# Shaping a minibinder against an archaeal dihydrofolate reductase

The target is dihydrofolate reductase from a Nitrosopumilaceae archaeon, an enzyme that reduces dihydrofolate to tetrahydrofolate. The site spans strands, helices and loops, mixing aromatic and aliphatic side chains with polar groups and exposed backbone.

Target sequence: MTKVTAYIASSLDGFIAKEDRSVDWLPENAESGYNDFYKSIDTVIIGKVTYEQILTFGKYPYNDKKSLVFTRTNQNTDENIEFLLDVEKFIESGFPGAGENIWLVGGAQIISAFLKNQAIDEIIISFIPVLLGKGIPLFENIENEIKLELIKTKKYDQLIETHYKVLK

The starting binder has 79 residues and three helices: QDEDEEEDKEYRKRMRELLREISKVLRRLQDGDDDDSEEDEEEFRKLVKEFFEVYDKANSSSAWPYWNIFLALVELEDQ

In silico complex, binder last:
């Protein structure tokens, strides 16, 4: 059974970044469950914009996983990277090319599309102990409320991670 | 063990510094009339390259929040 997980860090009040891009809110010391999470997944899904920006800026960090990149143009395929054109068709077809444990990296538009298609199974949020008041919200464009079931929480120094199952 | 923790603290400190500089360059690219955009784009690329190099050396569990914010910063550039 394929499982799709969104794993994101945010402020306590639900923002992933400030509008002005300042980073003074970042903690000096941080810890998370990321290493254990990353070991548990076999596939990453990334939107075209996020993928292109990562490649423009340096070394691709997910080389040891299967990568599926949503783009309008399917040009060259690298060894571990497959380009996909249609989120709804990909979901409808049963996640072709993906392994069983998918990390939905983002960006926000891909996460929104998967939510709209009821294709996210779990959400993990690493809450940074700060209130931002405004900024880029963690989730946007949710048409109807989505119910969650708390699976577990884990404290990593000053961060708390909450694991939710998405109820469908 | 203490040396590993101090080294990782230095990586985190450098990543915070680089993110501050990246944020400044991105604001200039957004706010400016693009008079110096070629110079700012080159500075942006150099800063991001160093960020990835430091991130690659850092402990991923402690570096995760900086990586997540980096992704958020680059996504804002596209909007």
């Amino acid at each position: 059974m394929t499982k799709v997980t969104a794993y994101i860090a945010s402020s306590l009040d639900g923002f992933i970044a400030k509008e002005d891009r300042s980073v003074d809110w970042l903690p000096e010391n941080a810890e998370s469950g990321y290493n254990d999470f990353y070991k548990s997944i076999d596939t990453v899904i990334i939107g075209k914009v996020t993928y292109e920006q990562i490649l423009t800026f340096g070394k691709y960090p997910y080389n040891d996983k299967k990568s599926l990149v949503f783009t309008r143009t399917n040009q060259n395929t690298d060894e571990n990277i497959e380009f996909l054109l249609d989120v709804e068709k990909f979901i409808e077809s049963g996640f072709p090319g993906a392994g069983e444990n998918i990390w939905l990296v983002g960006g926000a538009q891909i996460i929104s599309a998967f939510l709209k298609n009821q294709a996210i199974d779990e959400i993990i949020i690493s809450f940074i102990p700060v209130l931002l008041g405004k900024g880029i919200p963690l989730f946007e464009n949710i048409e109807n409320e989505i119910k969650l079931e708390l699976i577990k929480t884990k404290k990593y120094d000053q961060l708390i991670e909450t694991h939710y199952k998405v109820l469908k | 063990q203490d040396e590993d923790e101090e080294e990782d603290k230095e990586y985190r400190k450098r990543m915070r510094e680089l993110l501050r500089e990246i944020s400044k360059v991105l604001r200039r690219l957004q706010d400016g009339d693009d008079d110096d955009s070629e110079e700012d784009e080159e500075e942006f690329r150099k800063l991001v390259k160093e960020f990835f190099e430091v991130y690659d050396k850092a402990n991923s569990s402690s570096a995760w929040p900086y990586w997540n914010i980096f992704l958020a910063l680059v996504e804002l550039e596209d909007q």

All structures and effects here are computational: a model's assessment of the interface, not an experiment, decides each outcome. Each mutant is made from, and compared with, the working design, the best so far. Residues belong to the binder unless marked as the target's.

## Around helix 2 and the start of helix 3

What does Ser61→Asn do at the start of helix 3?

Prediction: The mutant is expected to be a stronger binder and becomes the working design. Serine hydrogen-bonds to target Ser32 and Asn35. Asparagine keeps bonds to both, packs against them and reaches the backbone of target Tyr34, so its longer amide probably fits this polar edge better.

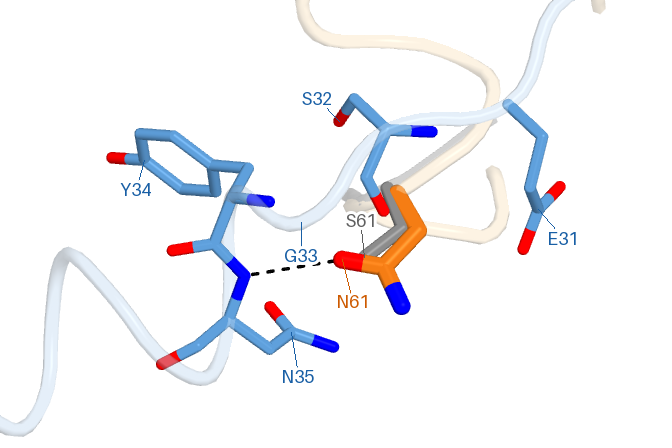
Ser61→Asn beside target Ser32, Tyr34 and Asn35, with the old side chain gray, the new one orange and target residues blue. In every panel, a dashed line is a polar contact in that particular model; the discussion ignores those that don't recur across predictions.

How does Phe44→Tyr/Ser60→Gly fare?

Prediction: The pair is expected to enhance affinity and is kept. On helix 2, Tyr44 still rests against target Gln53 and adds a hydrogen bond to it. Gly60 gives up serine's packing with target Tyr34, while Asn59 and Asn61 gain bonds to target Asn35. Either edit could be responsible.

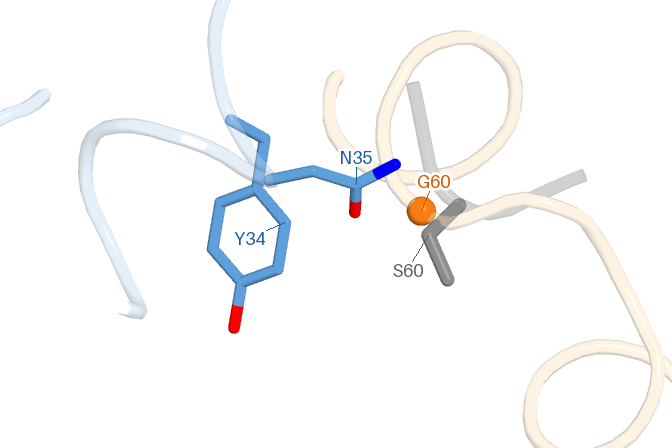
Ser60→Gly near target Tyr34 and Asn35.

What follows from Lys49→Gln on helix 2?

Prediction: Affinity is expected to stay about the same, so Lys49 remains. Both side chains only graze target Phe57, suggesting that the charge matters little here.

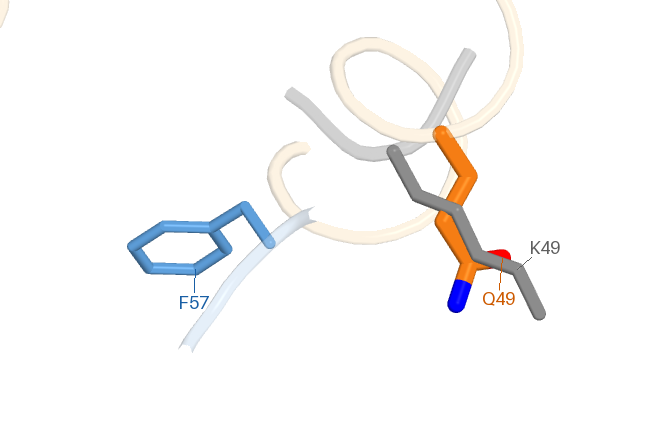
Lys49→Gln near target Phe57.

## Along helix 3 and its neighbours

What happens with Ala72→Gln on helix 3?

Prediction: The mutant is predicted to bind about as tightly and is set aside. Glutamine retains alanine's contact with target Ile16 and bonds to the backbone of target Ala9. Contacts lost along helix 1 may offset that gain.

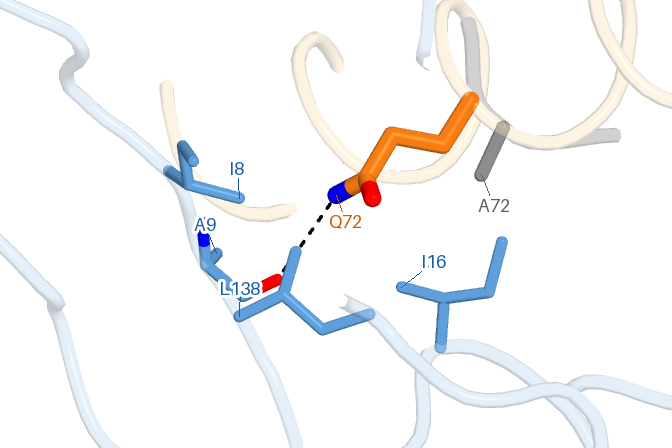
Ala72→Gln beside target Ala9 and Ile16.

How does Leu26→Tyr/Leu73→Arg, on helices 1 and 3, affect binding?

Prediction: This is expected to be a far weaker binder and is dropped. Both leucines lie against target Arg21, and Leu73 also meets target Val23. Added bulk or charge repulsion could be the trouble, but the mutant cannot be placed reliably on the target, so its contacts are unknown.

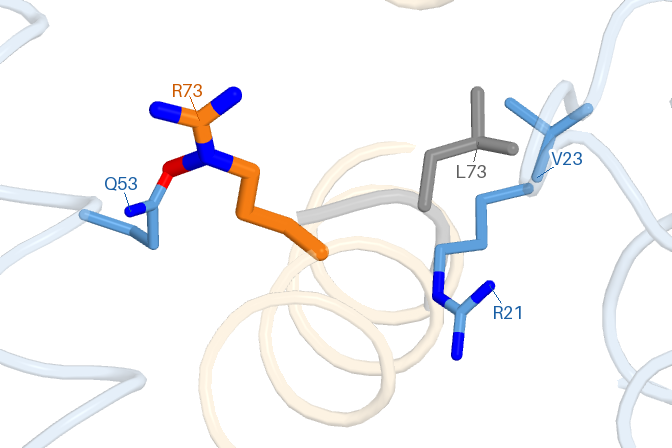
Leu73→Arg with target Arg21, Val23 and Gln53.

What does Ile69→Gln do midway along helix 3?

Prediction: The mutant is predicted to bind more tightly, and Gln69 is carried forward. Like isoleucine, glutamine packs against target Trp25 and Leu26, but it also reaches target Val23 and hydrogen-bonds to that tryptophan. This loop seems to suit a longer, polar-tipped side chain. Elsewhere, Arg20 gains a salt bridge to target Asp24.

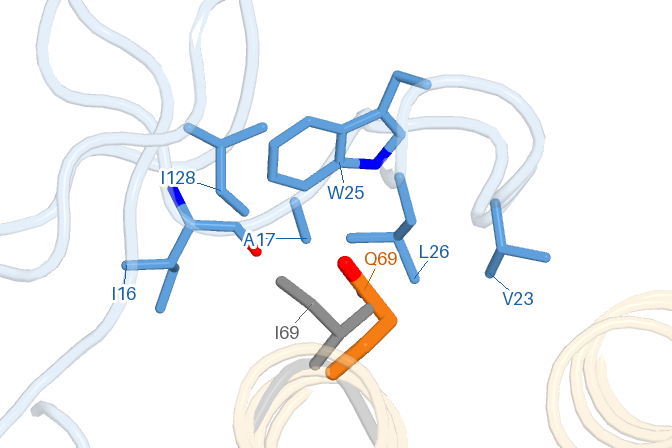
Ile69→Gln beside target Val23, Trp25 and Leu26.

What comes of Phe52→Trp/Trp64→Val/Trp67→Leu?

Prediction: These edits are expected to reduce affinity sharply and are discarded. Trp64 sits among target Tyr7, Ile8, Ser32, Tyr34 and Trp103; valine reaches only the tyrosines. Leu67 meets target Trp103 but loses tryptophan's contacts with target Ile54, Pro61 and Tyr62, including a hydrogen bond. On helix 2, Trp52 adds contact with target Pro61. The smaller side chains probably leave hydrophobic space unfilled, though no edit is tested alone.

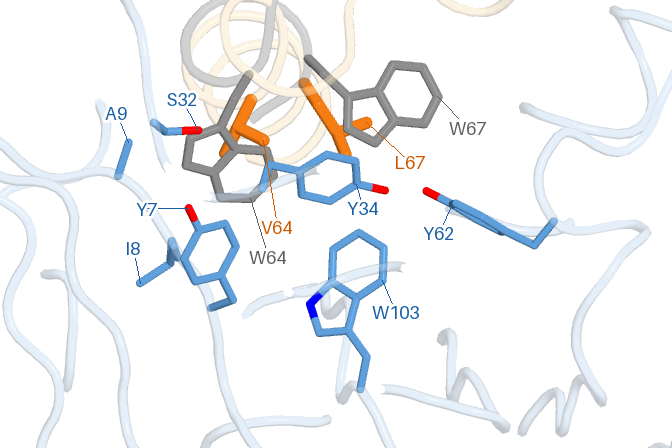
Trp64→Val/Trp67→Leu among target Tyr7, Tyr34, Tyr62 and Trp103.

How does Arg16→Phe fare on helix 1?

Prediction: The mutant is predicted to bind more weakly, so Arg16 stays. Arginine touches target Glu28 and bonds to the backbone of target Leu26. Phenylalanine packs against both and target Val23 but cannot donate that bond, and Arg12 and Tyr44 lose hydrogen bonds too. The extra packing apparently fails to compensate.

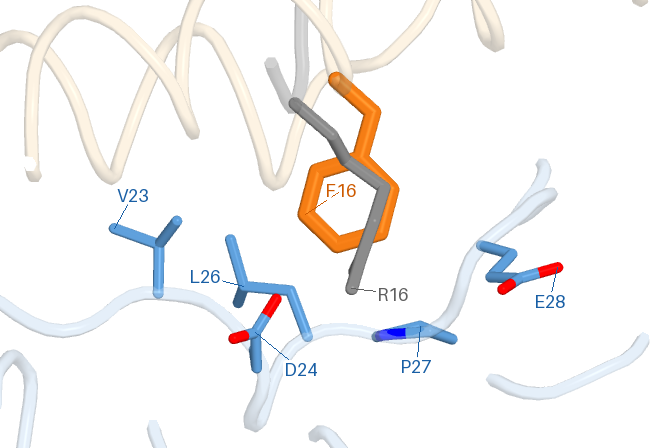
Arg16→Phe beside target Val23, Leu26 and Glu28.

## Around the target helix bearing Gln53 and Phe57

What does Arg45→Gln/Val48→Gly do on helix 2?

Prediction: A stronger binder is expected, and both edits join the working design. Gln45 hydrogen-bonds to target Thr56, which arginine only brushes. Gly48 largely gives up valine's contact with target Phe57, which now meets Phe70. Smaller side chains may let the helices settle together, but the edits' contributions cannot be separated.

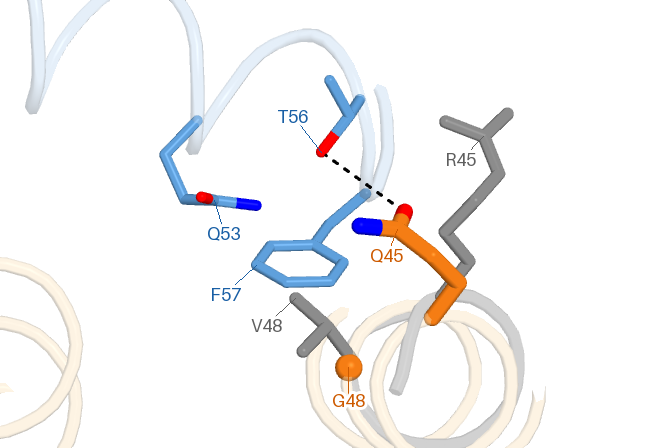
Arg45→Gln/Val48→Gly facing target Gln53, Thr56 and Phe57.

What about Arg20→Glu/Lys49→Arg/Phe70→Tyr, one edit per helix?

Prediction: Little change in affinity is expected, and none is kept. Tyr70 adds a hydrogen bond to target Gln53, and Arg49 extends its packing from target Phe57 to Thr56. Glu20 touches target Val23 but forfeits the salt bridge to target Asp24, so gains and losses may cancel.

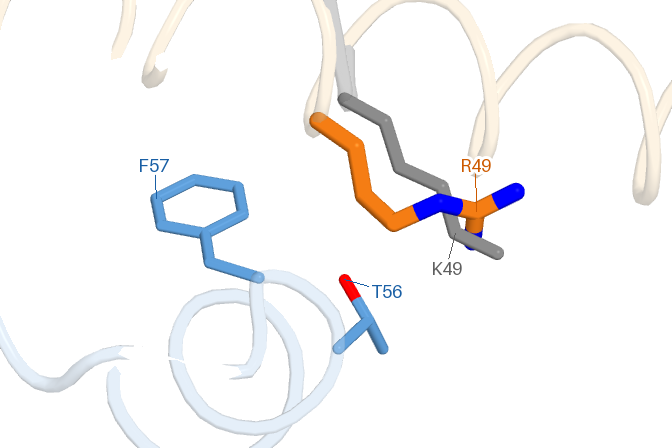
Lys49→Arg beside target Thr56 and Phe57.

How does Arg20→Gly/Phe70→Trp/Glu75→Asp compare?

Prediction: It is expected to be a comparable binder, so the working design stands. Trp70 spreads beyond target Phe57 onto Gln53 and Ile54, perhaps balancing the salt bridge lost with Arg20. Asp75 keeps glutamate's bond to the backbone of target Ala108, with less packing.

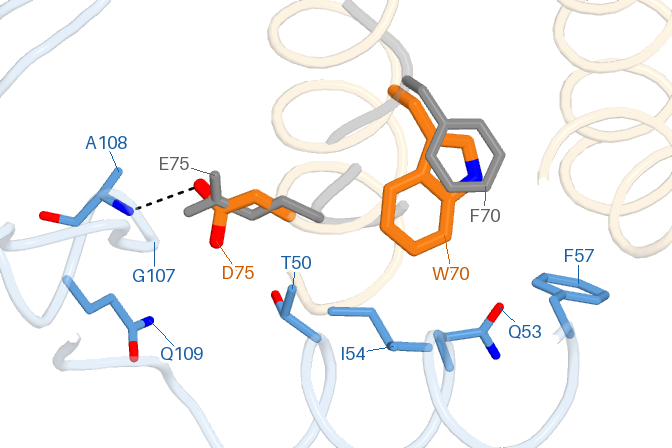
Phe70→Trp/Glu75→Asp with target Gln53, Phe57, Gly107 and Ala108.

What follows from Phe52→Met/Phe70→Leu/Val74→Ile?

Prediction: Together they are expected to enhance affinity and are adopted. Met52 and Leu70 both stay against target Phe57, although Met52 loses target Ile54 and Gly58. Ile74 keeps valine's contact with target Gln53 and also reaches Phe57, while Asp56 gains a salt bridge to target Lys59. Nonaromatic hydrophobic chains may fit around the target's ring more easily, though no single edit can be credited.

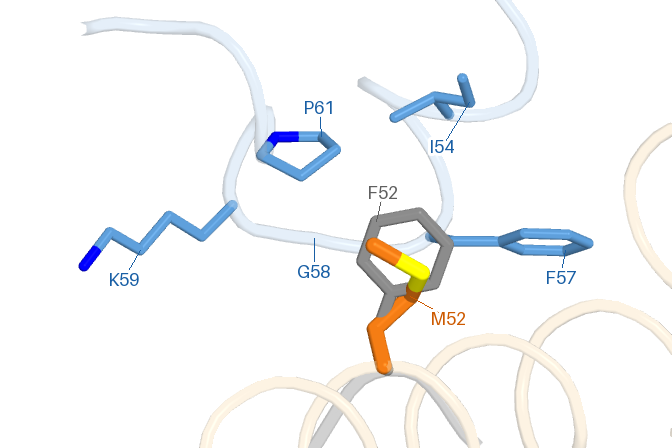
Phe52→Met near target Ile54, Phe57 and Gly58.

What does Lys49→Gln do in this new setting?

Prediction: Binding is predicted to be essentially unchanged, and lysine stays. Glutamine now packs against target Phe57, which lysine only skims, but the closer contact brings no evident benefit.

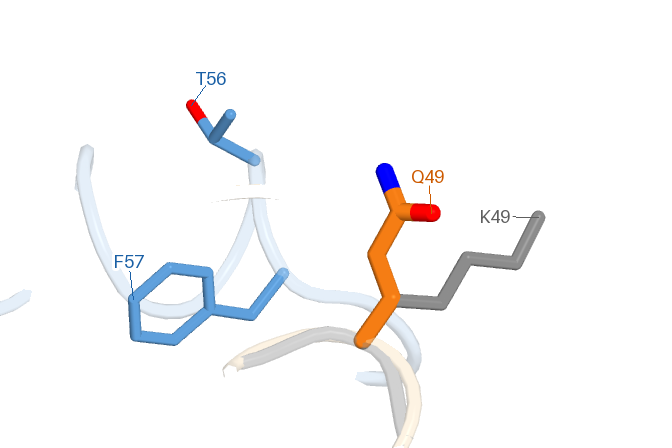
Lys49→Gln beside target Thr56 and Phe57.

## Helix 3 against the target's loops

How does Pro65→Ile/Ala72→Ile fare?

Prediction: Affinity is expected to hold steady, and neither edit is retained. Ile65 keeps proline's contact with target Ala30 and adds target Pro27. Ile72 packs against target Ile16, which alanine now scarcely reaches. Contacts lost by Arg12 and Ser23 may offset this.

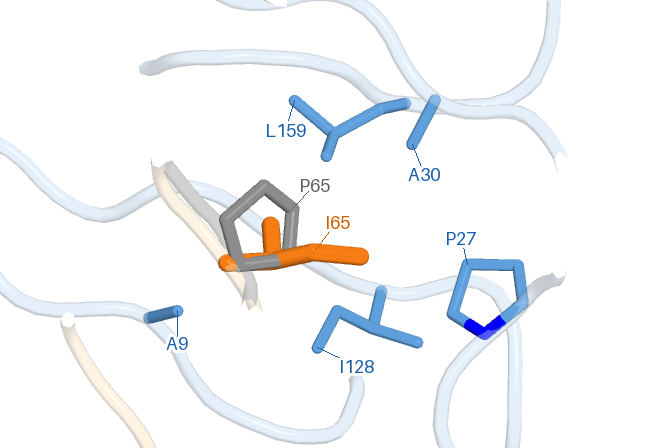
Pro65→Ile beside target Pro27 and Ala30.

What comes of Lys49→Gln/Ala72→Ile?

Prediction: This mutant is predicted to bind about as tightly as the working design, which stays in place. Glancing contacts with target Phe57 and Ile16 become closer packing, while Ser23 loses its hydrogen bond and Glu77 its salt bridge to target Arg21. This looks like an even trade.

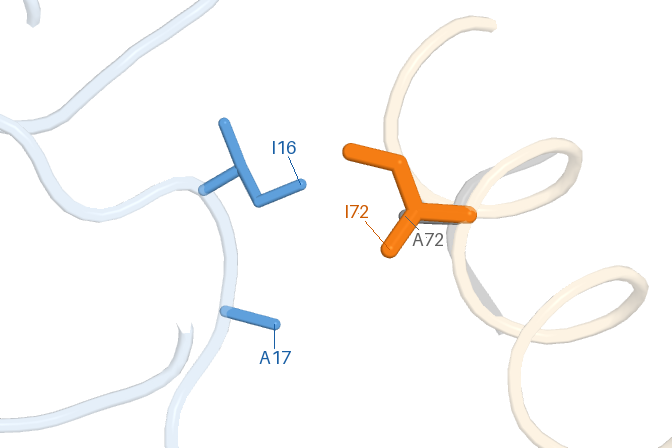
Ala72→Ile beside target Ile16 and Ala17.

## The whole interface

The best design carries Phe44→Tyr/Arg45→Gln/Val48→Gly/Phe52→Met/Ser60→Gly/Ser61→Asn/Ile69→Gln/Phe70→Leu/Val74→Ile. It is predicted to bind far more tightly than the starting binder, with a confidently modelled interface.

Its sequence: QDEDEEEDKEYRKRMRELLREISKVLRRLQDGDDDDSEEDEEEYQKLGKEFMEVYDKANGNSAWPYWNQLLALIELEDQ

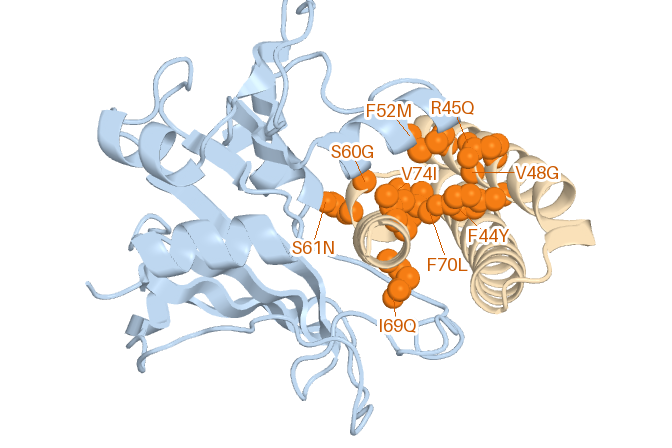
The final complex, with the target pale blue, the binder pale orange and side chains that differ from the start as orange spheres.

The predictions favor an interface carried by helix 3, with large aromatics at binder positions 64 and 67 and hydrogen-bonding amides at 61 and 69. Around target Gln53 and Phe57, they favor polar groups at binder positions 44 and 45, glycine at 48 and nonaromatic hydrophobic chains at 52, 70 and 74, all supported only in combination. Positions 49 and 72 tolerate the replacements tried without gain. The predictions favor keeping Arg16 over phenylalanine and, on the evidence of combined edits, avoiding both smaller residues at 64 and 67 and added bulk or positive charge beside target Arg21.